# Side-chain swaps in a minibinder against a protein adenylyltransferase

The target is a protein adenylyltransferase, or one domain of it: MIYTLDEIKEKTIPIAIKYGVSSMSLFGSYARGEATDESDVDLLINKGEIKGLIDFVDFIHDLEQSLKCNVDVVTTSSHNKKFLEKICKDEVLIYGR

The starting minibinder: SDEWIERVIDRAIERGSDETKRAILEAFDSIDPDGLHDPGSGRDVAIEKLLAAAGVDEDDEERLDRLFRAFVREGIREIRAALQ

Co-folded model of the target and the binder:
């Protein structure tokens, strides 16, 4: 199944609010309009209130349960700055500031 | 293959006291999500606790990396469930 942007927002924004995420953007194949029914949903987040790995893993799990597909999450504070630069070119803001 | 990853996690759950299981979870939770894939970011301590609980010796970095990723994706939830 290939989600529309509105369907992704509808399924993910309540979860971002639940975990206190400050902002969330789509990147990768969904952001480029190249998604297939096997595509992961790729999200860039500002962690906000997420502090530790357990909360982070719970957040990802809830997203995967809602979307019924694999979800990859990258944070805006990631140590991989080159990768962040690459994904910022394609990102589509879906929640927050 | 990856059957030993499942065995390590299962042994840690079967052998570990509740105190040991909580210590494993605390060690994994101390890892910064921003550096999740960084090799030196507290992974060594967390993996050592997991291996000790399972009674397993392992020093192959590829196997330890696969164990780490599997535990982050599934093992945390399994240990939490065993504490319920």
């Amino acid at each position: 199944m290939i989600y529309t942007l509105d369907e992704i927002k509808e399924k993910t924004i309540p979860i971002a609010i639940k975990y206190g995420v400050s902002s969330m953007s789509l990147f990768g194949s969904y952001a480029r309009g190249e998604a297939t029914d096997e595509s992961d949903v790729d999200l860039l987040i500002n962690k906000g209130e997420i502090k530790g790995l357990i909360d982070f893993v719970d957040f990802i799990h809830d997203l995967e349960q809602s979307l019924k597909c694999n979800v990859d999450v990258v944070t805006t504070s990631s140590h991989n700055k080159k990768f962040l630069e690459k994904i910022c070119k394609d990102e589509v803001l879906i929640y927050g500031r | 293959s990856d059957e030993w990853i499942e065995r390590v996690i299962d042994r840690a759950i079967e052998r570990g006291s509740d105190e040991t299981k909580r210590a494993i979870l605390e060690a994994f939770d101390s890892i910064d999500p921003d550096g999740l894939h960084d090799p030196g970011s507290g992974r060594d301590v967390a993996i050592e606790k997991l291996l000790a609980a399972a009674g397993v010796d392992e020093d192959d970095e590829e196997r330890l990396d696969r164990l780490f990723r599997a535990f982050v994706r599934e093992g945390i939830r399994e240990i939490r469930a065993a504490l319920q």

All structures and outcomes here are a model's predictions, and none has been measured in a laboratory.

## Design 1: F28Y and D34N

With F28Y and D34N, the binder ranks worse than the starting sequence, which remains the baseline. Asn34 keeps the aspartate's hydrogen bonds to the target's Thr75 and Ser77, but its neutral amide cannot keep the salt bridge to Lys47. The binder's Asp32 and Asp38 also lose their links to target Lys47 and His79, respectively. Either ring at position 28 only grazes target Leu53, so the disturbed polar contacts are the likelier cause, though neither swap is tested alone.

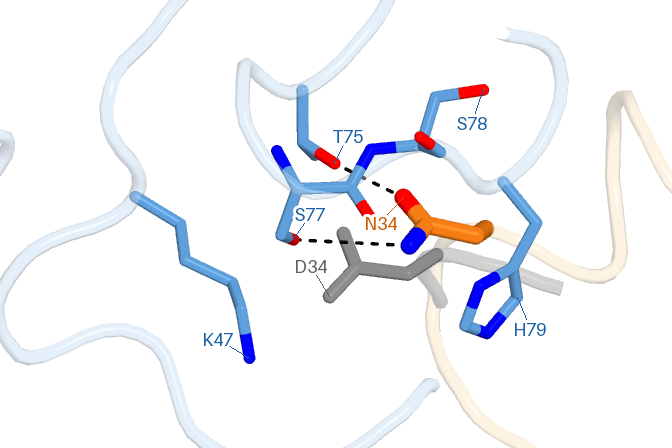
D34N, with the old side chain in gray, the new one in orange, and the target's Lys47, Thr75, Ser77, Ser78 and His79 in blue. These views use one predicted model apiece and draw its polar contacts as dashes; the discussion ignores those that don't recur across predictions.

## Design 2: V72L and R77F

The design carrying V72L and R77F is expected to be a stronger binder and becomes the baseline. Both swaps lie in the binder's fifth helix. Val72 hardly reaches the target's Leu53 and Val57, whereas the longer leucine rests against both. Phe77 gives up the arginine's hydrogen bond to target His61 but still lies against that residue. Better coverage of a nonpolar helix face plausibly explains the pair's gain.

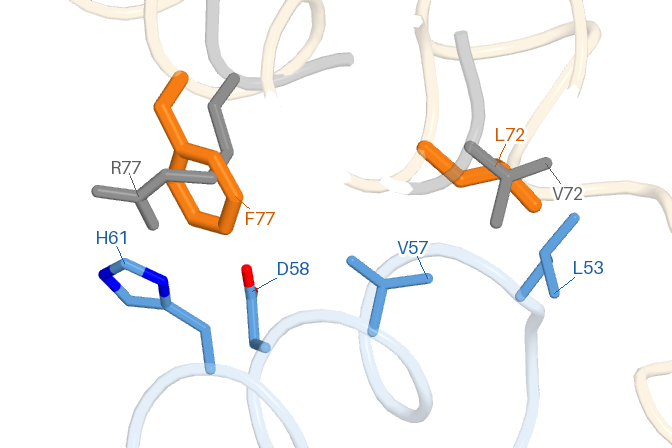
V72L and R77F beside the target's Leu53, Val57, Asp58 and His61.

## Design 3: I31L and I79L

Swapping in I31L and I79L leaves the ranking about the same, and neither is kept. In a binder loop, Leu31 touches the target's Leu53 as isoleucine does and preserves the hydrogen bond between their backbones. Position 79, in the fifth helix, has no lasting contact in either form. These isomers seem to do much the same job.

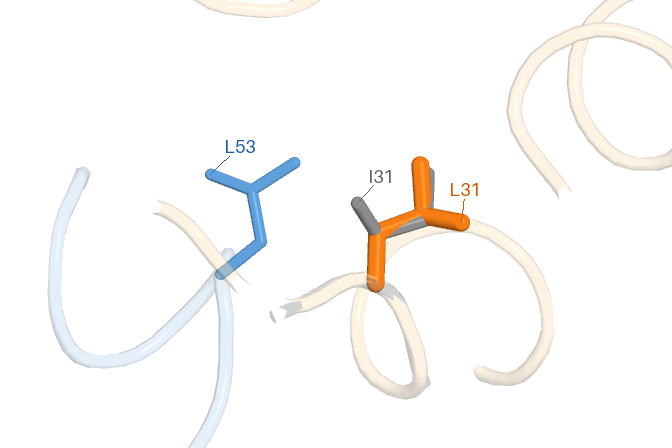
I31L next to the target's Leu53.

## Design 4: F28V and G35S

F28V with G35S is about as likely to bind as the baseline, by the model, so the baseline stands. In the binder's second helix, Phe28 leans on the target's Ile54, while valine meets both Leu53 and Ile54. Position 35 only brushes target His79, as glycine or serine. A smaller nonpolar residue appears tolerable at 28, even though the neighboring Asp29 loses its main-chain hydrogen bond with target Leu53.

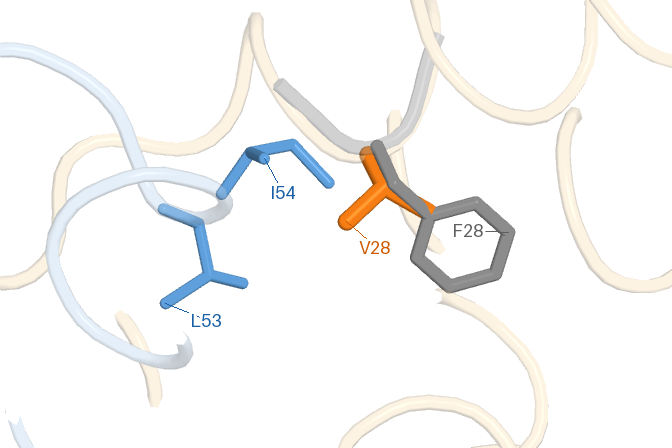
F28V with the target's Leu53 and Ile54.

## Design 5: I31L and P33A

Combining I31L with P33A gives what is expected to be a weaker binder, and both are set aside. Leu31 again preserves the isoleucine's contacts. Pro33, in the binder's third helix, fits against the target's Gly52, Leu53 and Phe56; alanine retains only Phe56 and adds a backbone hydrogen bond with target Lys51. The binder's Asp29 and Asp34 lose backbone hydrogen bonds to the target. Proline's rigid ring may help organize this stretch, but its effect is not isolated.

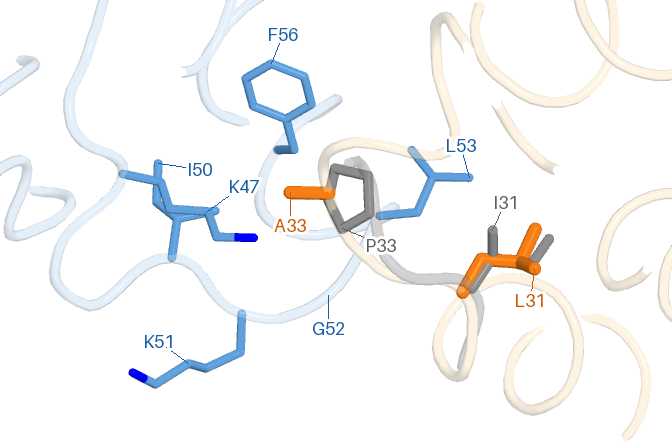
P33A and I31L near the target's Lys51, Gly52, Leu53 and Phe56.

## Design 6: D29I and F68Y

After D29I and F68Y, the design ranks far worse and is dropped. In the baseline, the binder's Asp29 sits against the target's Gly52 and Ile54 and hydrogen-bonds to the Ile54 backbone, while Phe68 only skims target Leu53. Aspartate suits the start of a target helix, where backbone NH groups lack partners, and an isoleucine side chain cannot accept their hydrogen bonds. That is a possible cause, but the model cannot place this variant reliably.

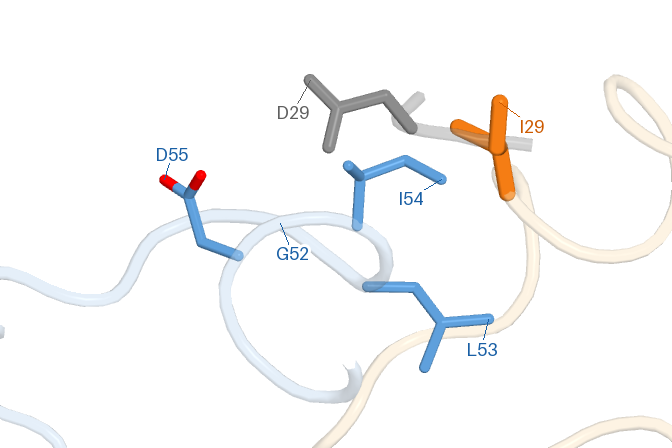
D29I alongside the target's Gly52, Leu53, Ile54 and Asp55.

## Design 7: D38S and R73P

D38S and R73P make binding far less likely, by the model, and the baseline is retained. Ser38, in a binder loop, loses the aspartate's hydrogen bond to the target's His79. Binder Arg73 has no persistent partner in the baseline, and proline actually adds contact with target Val57. However, proline lacks the backbone NH that a helix needs, so strain in the fifth helix may outweigh the added packing.

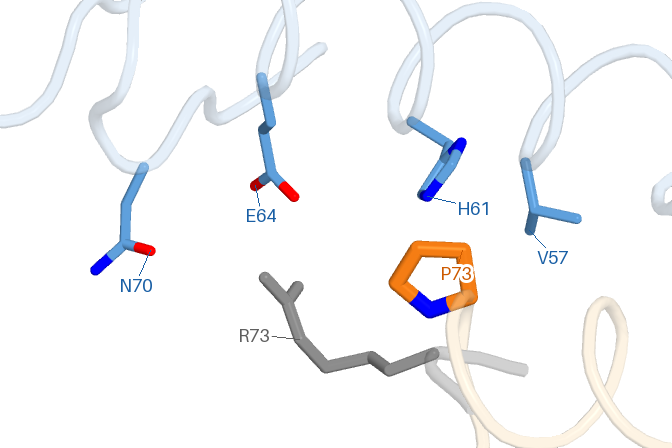
R73P with the target's Val57, His61, Glu64 and Asn70.

## Design 8: D34Q and I76W

The pair D34Q and I76W is expected to give a much weaker binder and is not carried forward. Gln34 touches the target's Ser78 but forfeits the aspartate's salt bridge to Lys47 and hydrogen bonds to Thr75, Ser77 and His79. In the fifth helix, Trp76 extends the isoleucine's contact with target Ile54 to Val57 and Asp58. Glutamine may be too long for its polar niche, or tryptophan too bulky despite its wider reach.

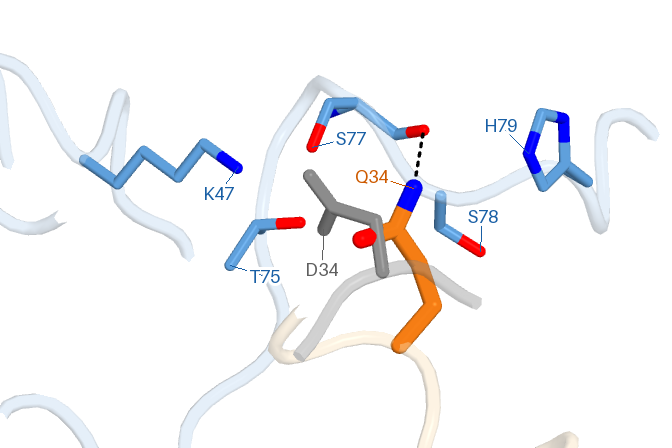
D34Q among the target's Lys47, Thr75, Ser77, Ser78 and His79.

## Design 9: P33A, R73K and E78R

Together, P33A, R73K and E78R rank about level with the baseline, which stays. Ala33 again trades packing against the target's Gly52 and Leu53 for a backbone hydrogen bond with Lys51. Binder positions 73 and 78 make no sustained contact before or after. Proline is therefore not indispensable at 33, and the contacts do not explain why design 5 fares worse.

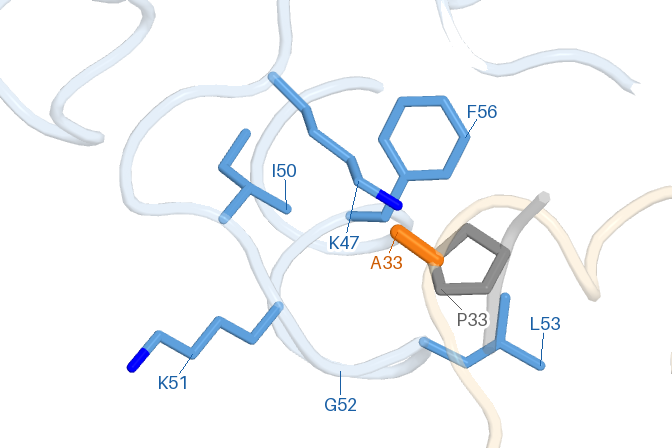
P33A beside the target's Lys51, Gly52, Leu53 and Phe56.

## Design 10: D34Y and L72V

With D34Y and L72V, the design is far less likely to bind, by the model, and is discarded. No dependable bound arrangement emerges, so only the old contacts offer clues. Tyrosine puts a large neutral ring where the binder's Asp34 bonds to the target's Lys47, Thr75 and Ser77. Valine shortens the side chain that covers target Leu53 and Val57. Crowding at one site and looser packing at the other could both contribute.

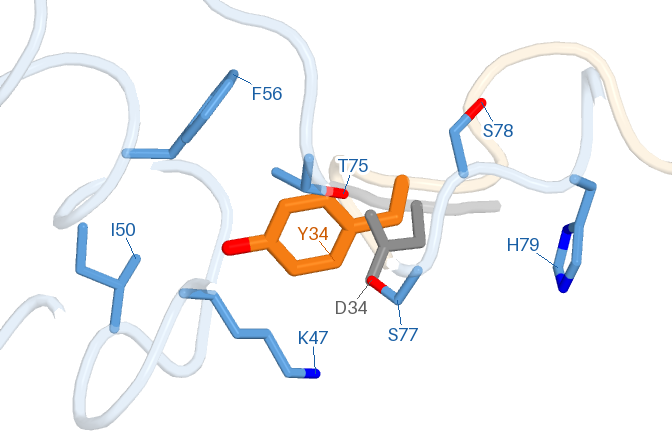
D34Y with nearby target residues, including Lys47, Phe56, Thr75 and Ser77.

## Design 11: F28M, D29Y and R80W

The combination of F28M, D29Y and R80W ranks far worse, leaving the baseline in place. The model is unsure how this variant would sit. The swaps replace the binder's Phe28, which touches target Ile54; Asp29, which bonds to that residue's backbone; and Arg80, which forms a salt bridge with target Asp58. Methionine stays nonpolar, so suspicion falls more on the aromatic rings that replace charged groups.

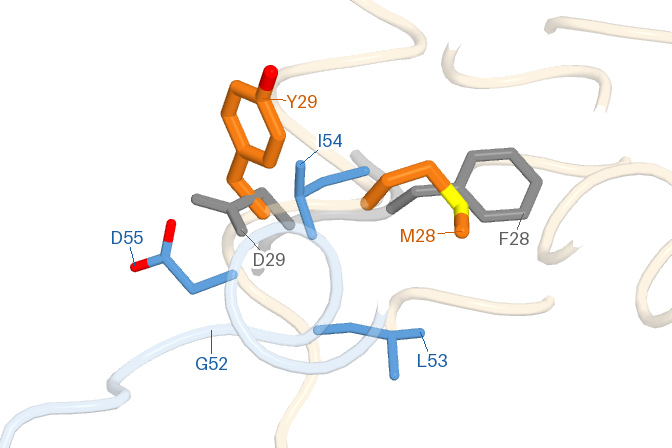
D29Y and F28M, laid onto the baseline's pose, by the target's Gly52, Leu53, Ile54 and Asp55.

## Design 12: L36Y and S41E

L36Y and S41E make the design more likely to bind, by the model, and both enter the baseline. In the binder's third helix, Leu36 scarcely meets the target's Leu53, whereas tyrosine spreads across Leu53, Phe56 and Ile60. Position 41 has no regular target partner as serine or glutamate. The broad ring on a hydrophobic patch is the more apparent explanation, although an indirect effect of Glu41 cannot be excluded.

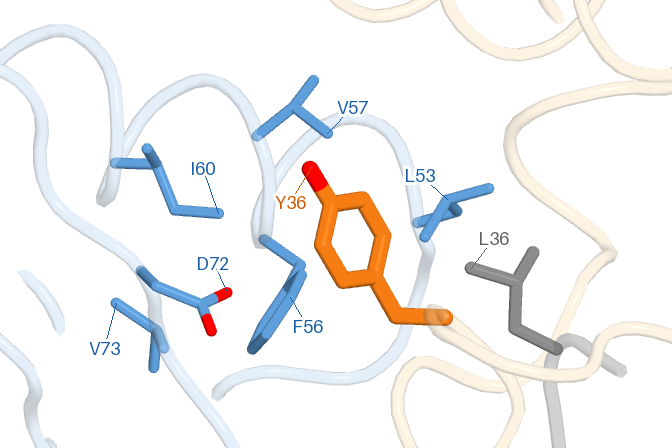
L36Y, with the old binder laid onto the new pose, near the target's Leu53, Phe56, Val57 and Ile60.

## Design 13: H37V and F77I

Adding H37V and F77I makes no clear difference to the ranking, and neither is adopted. The binder's His37 hydrogen-bonds to the target's Asp72 and touches Val74, while binder Phe77 rests on target His61. Neither replacement holds a contact. These interactions may contribute little, or gains elsewhere, such as binder Phe28 settling against target Ile54, may offset their loss.

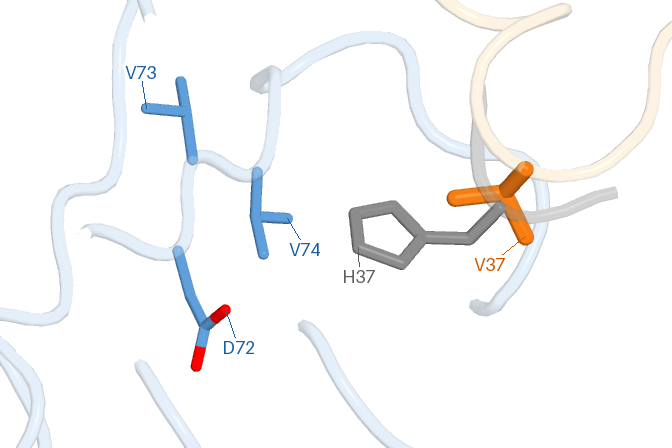
H37V opposite the target's Asp72, Val73 and Val74.

## Design 14: I31L, D34T and L72M

The design with I31L, D34T and L72M ranks better and takes over as the baseline. Leu31 keeps its hold on the target's Leu53, and flexible Met72 covers Leu53 and Val57 as leucine does. Compact Thr34 stays against target Ser77 but lacks the aspartate's bonds to Lys47, Thr75 and His79. Meanwhile, the binder's Phe28, Tyr36 and Phe68 gain contact with target Ile54, Val57 and Leu53, respectively. Closer nonpolar packing may more than repay the polar losses, though no single swap can be credited.

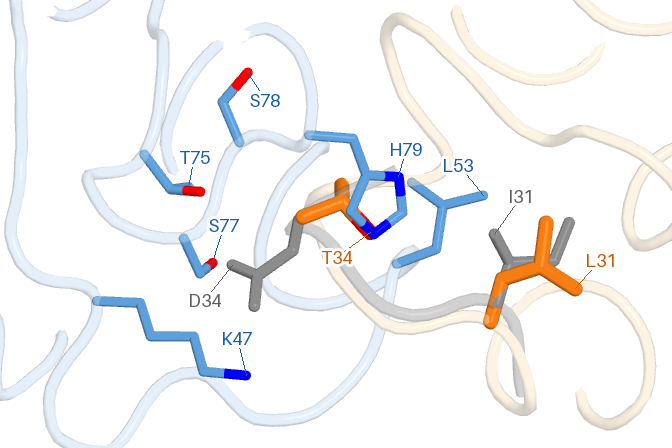
D34T and I31L with the target's Lys47, Leu53, Thr75, Ser77 and His79.

## Design 15: F28S and R80Q

F28S plus R80Q is expected to yield a far weaker binder, so the baseline holds. The variant's placement is too uncertain to read new contacts. Small, polar serine is a poor substitute for Phe28 against the target's Ile54, and neutral glutamine cannot reproduce the salt bridge from Arg80 to target Asp58. Either loss could matter.

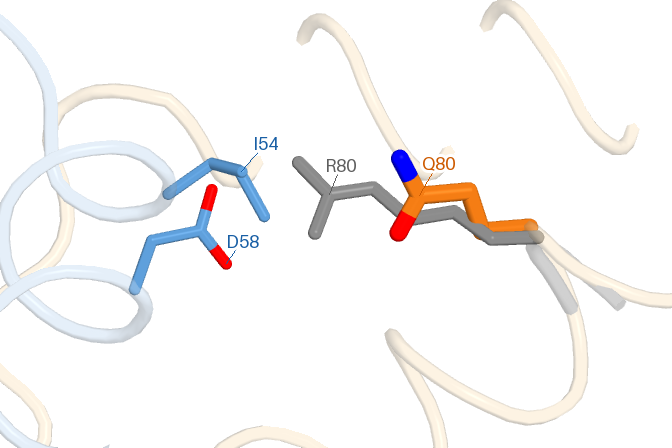
R80Q, laid onto the baseline's pose, near the target's Ile54 and Asp58.

## Design 16: L25K, F28I and F68P

With L25K, F28I and F68P, the binder ranks far worse, and none of the swaps is kept. Again the model finds no convincing placement. In the baseline, the binder's Leu25 grazes target Ile54, Phe28 presses against it, and Phe68 meets target Leu53. Isoleucine preserves nonpolar character, but lysine brings charge to the edge of this patch and proline may distort the fifth helix.

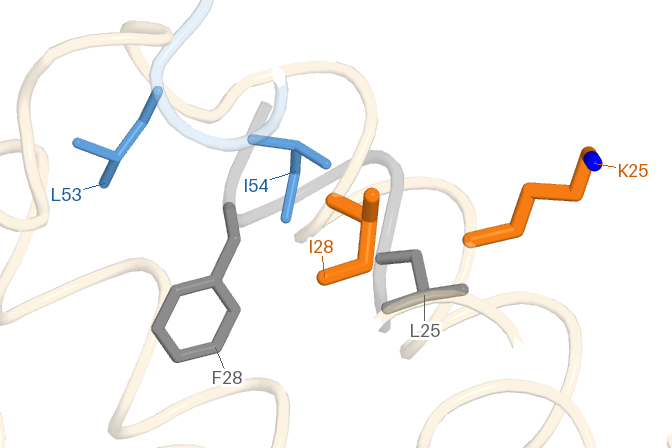
F28I and L25K, laid onto the baseline's pose, beside the target's Leu53 and Ile54.

## The final sequence and the target's preferences

Design 14 is the best overall and ranks far better than the start, carrying I31L, D34T, L36Y, S41E, V72M and R77F: SDEWIERVIDRAIERGSDETKRAILEAFDSLDPTGYHDPGEGRDVAIEKLLAAAGVDEDDEERLDRLFRAFMREGIFEIRAALQ

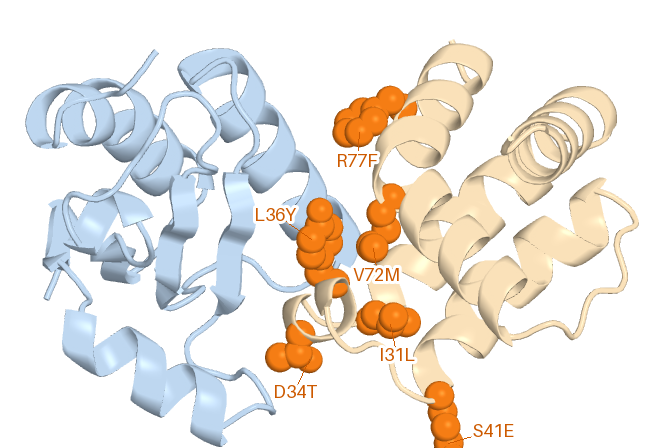
The final complex, with the target in pale blue, the binder in pale orange, and side chains that differ from the start as orange spheres.

The predictions favor broad nonpolar coverage of the target helix bearing Leu53, Ile54, Phe56, Val57 and Ile60. On the binder, that means tyrosine at 36, leucine or methionine at 72, and hydrophobic residues at 28, 31, 68 and 76. Proline at 33 fits well, although alanine is tolerated in one combination, and positions 37 and 77 appear permissive.

Around this core, the favored designs keep Asp29 against the backbone at the start of the target helix, and Arg80 opposite target Asp58. Binder position 34 does best with compact aspartate or threonine, so its salt bridge to target Lys47 appears optional; designs with asparagine, glutamine or tyrosine there all rank worse.

The predictions disfavor designs that replace the binder's Asp29 or Arg80, put serine or lysine beside target Ile54, or introduce proline into the fifth helix. Because every design combines swaps, each of these preferences remains an inference.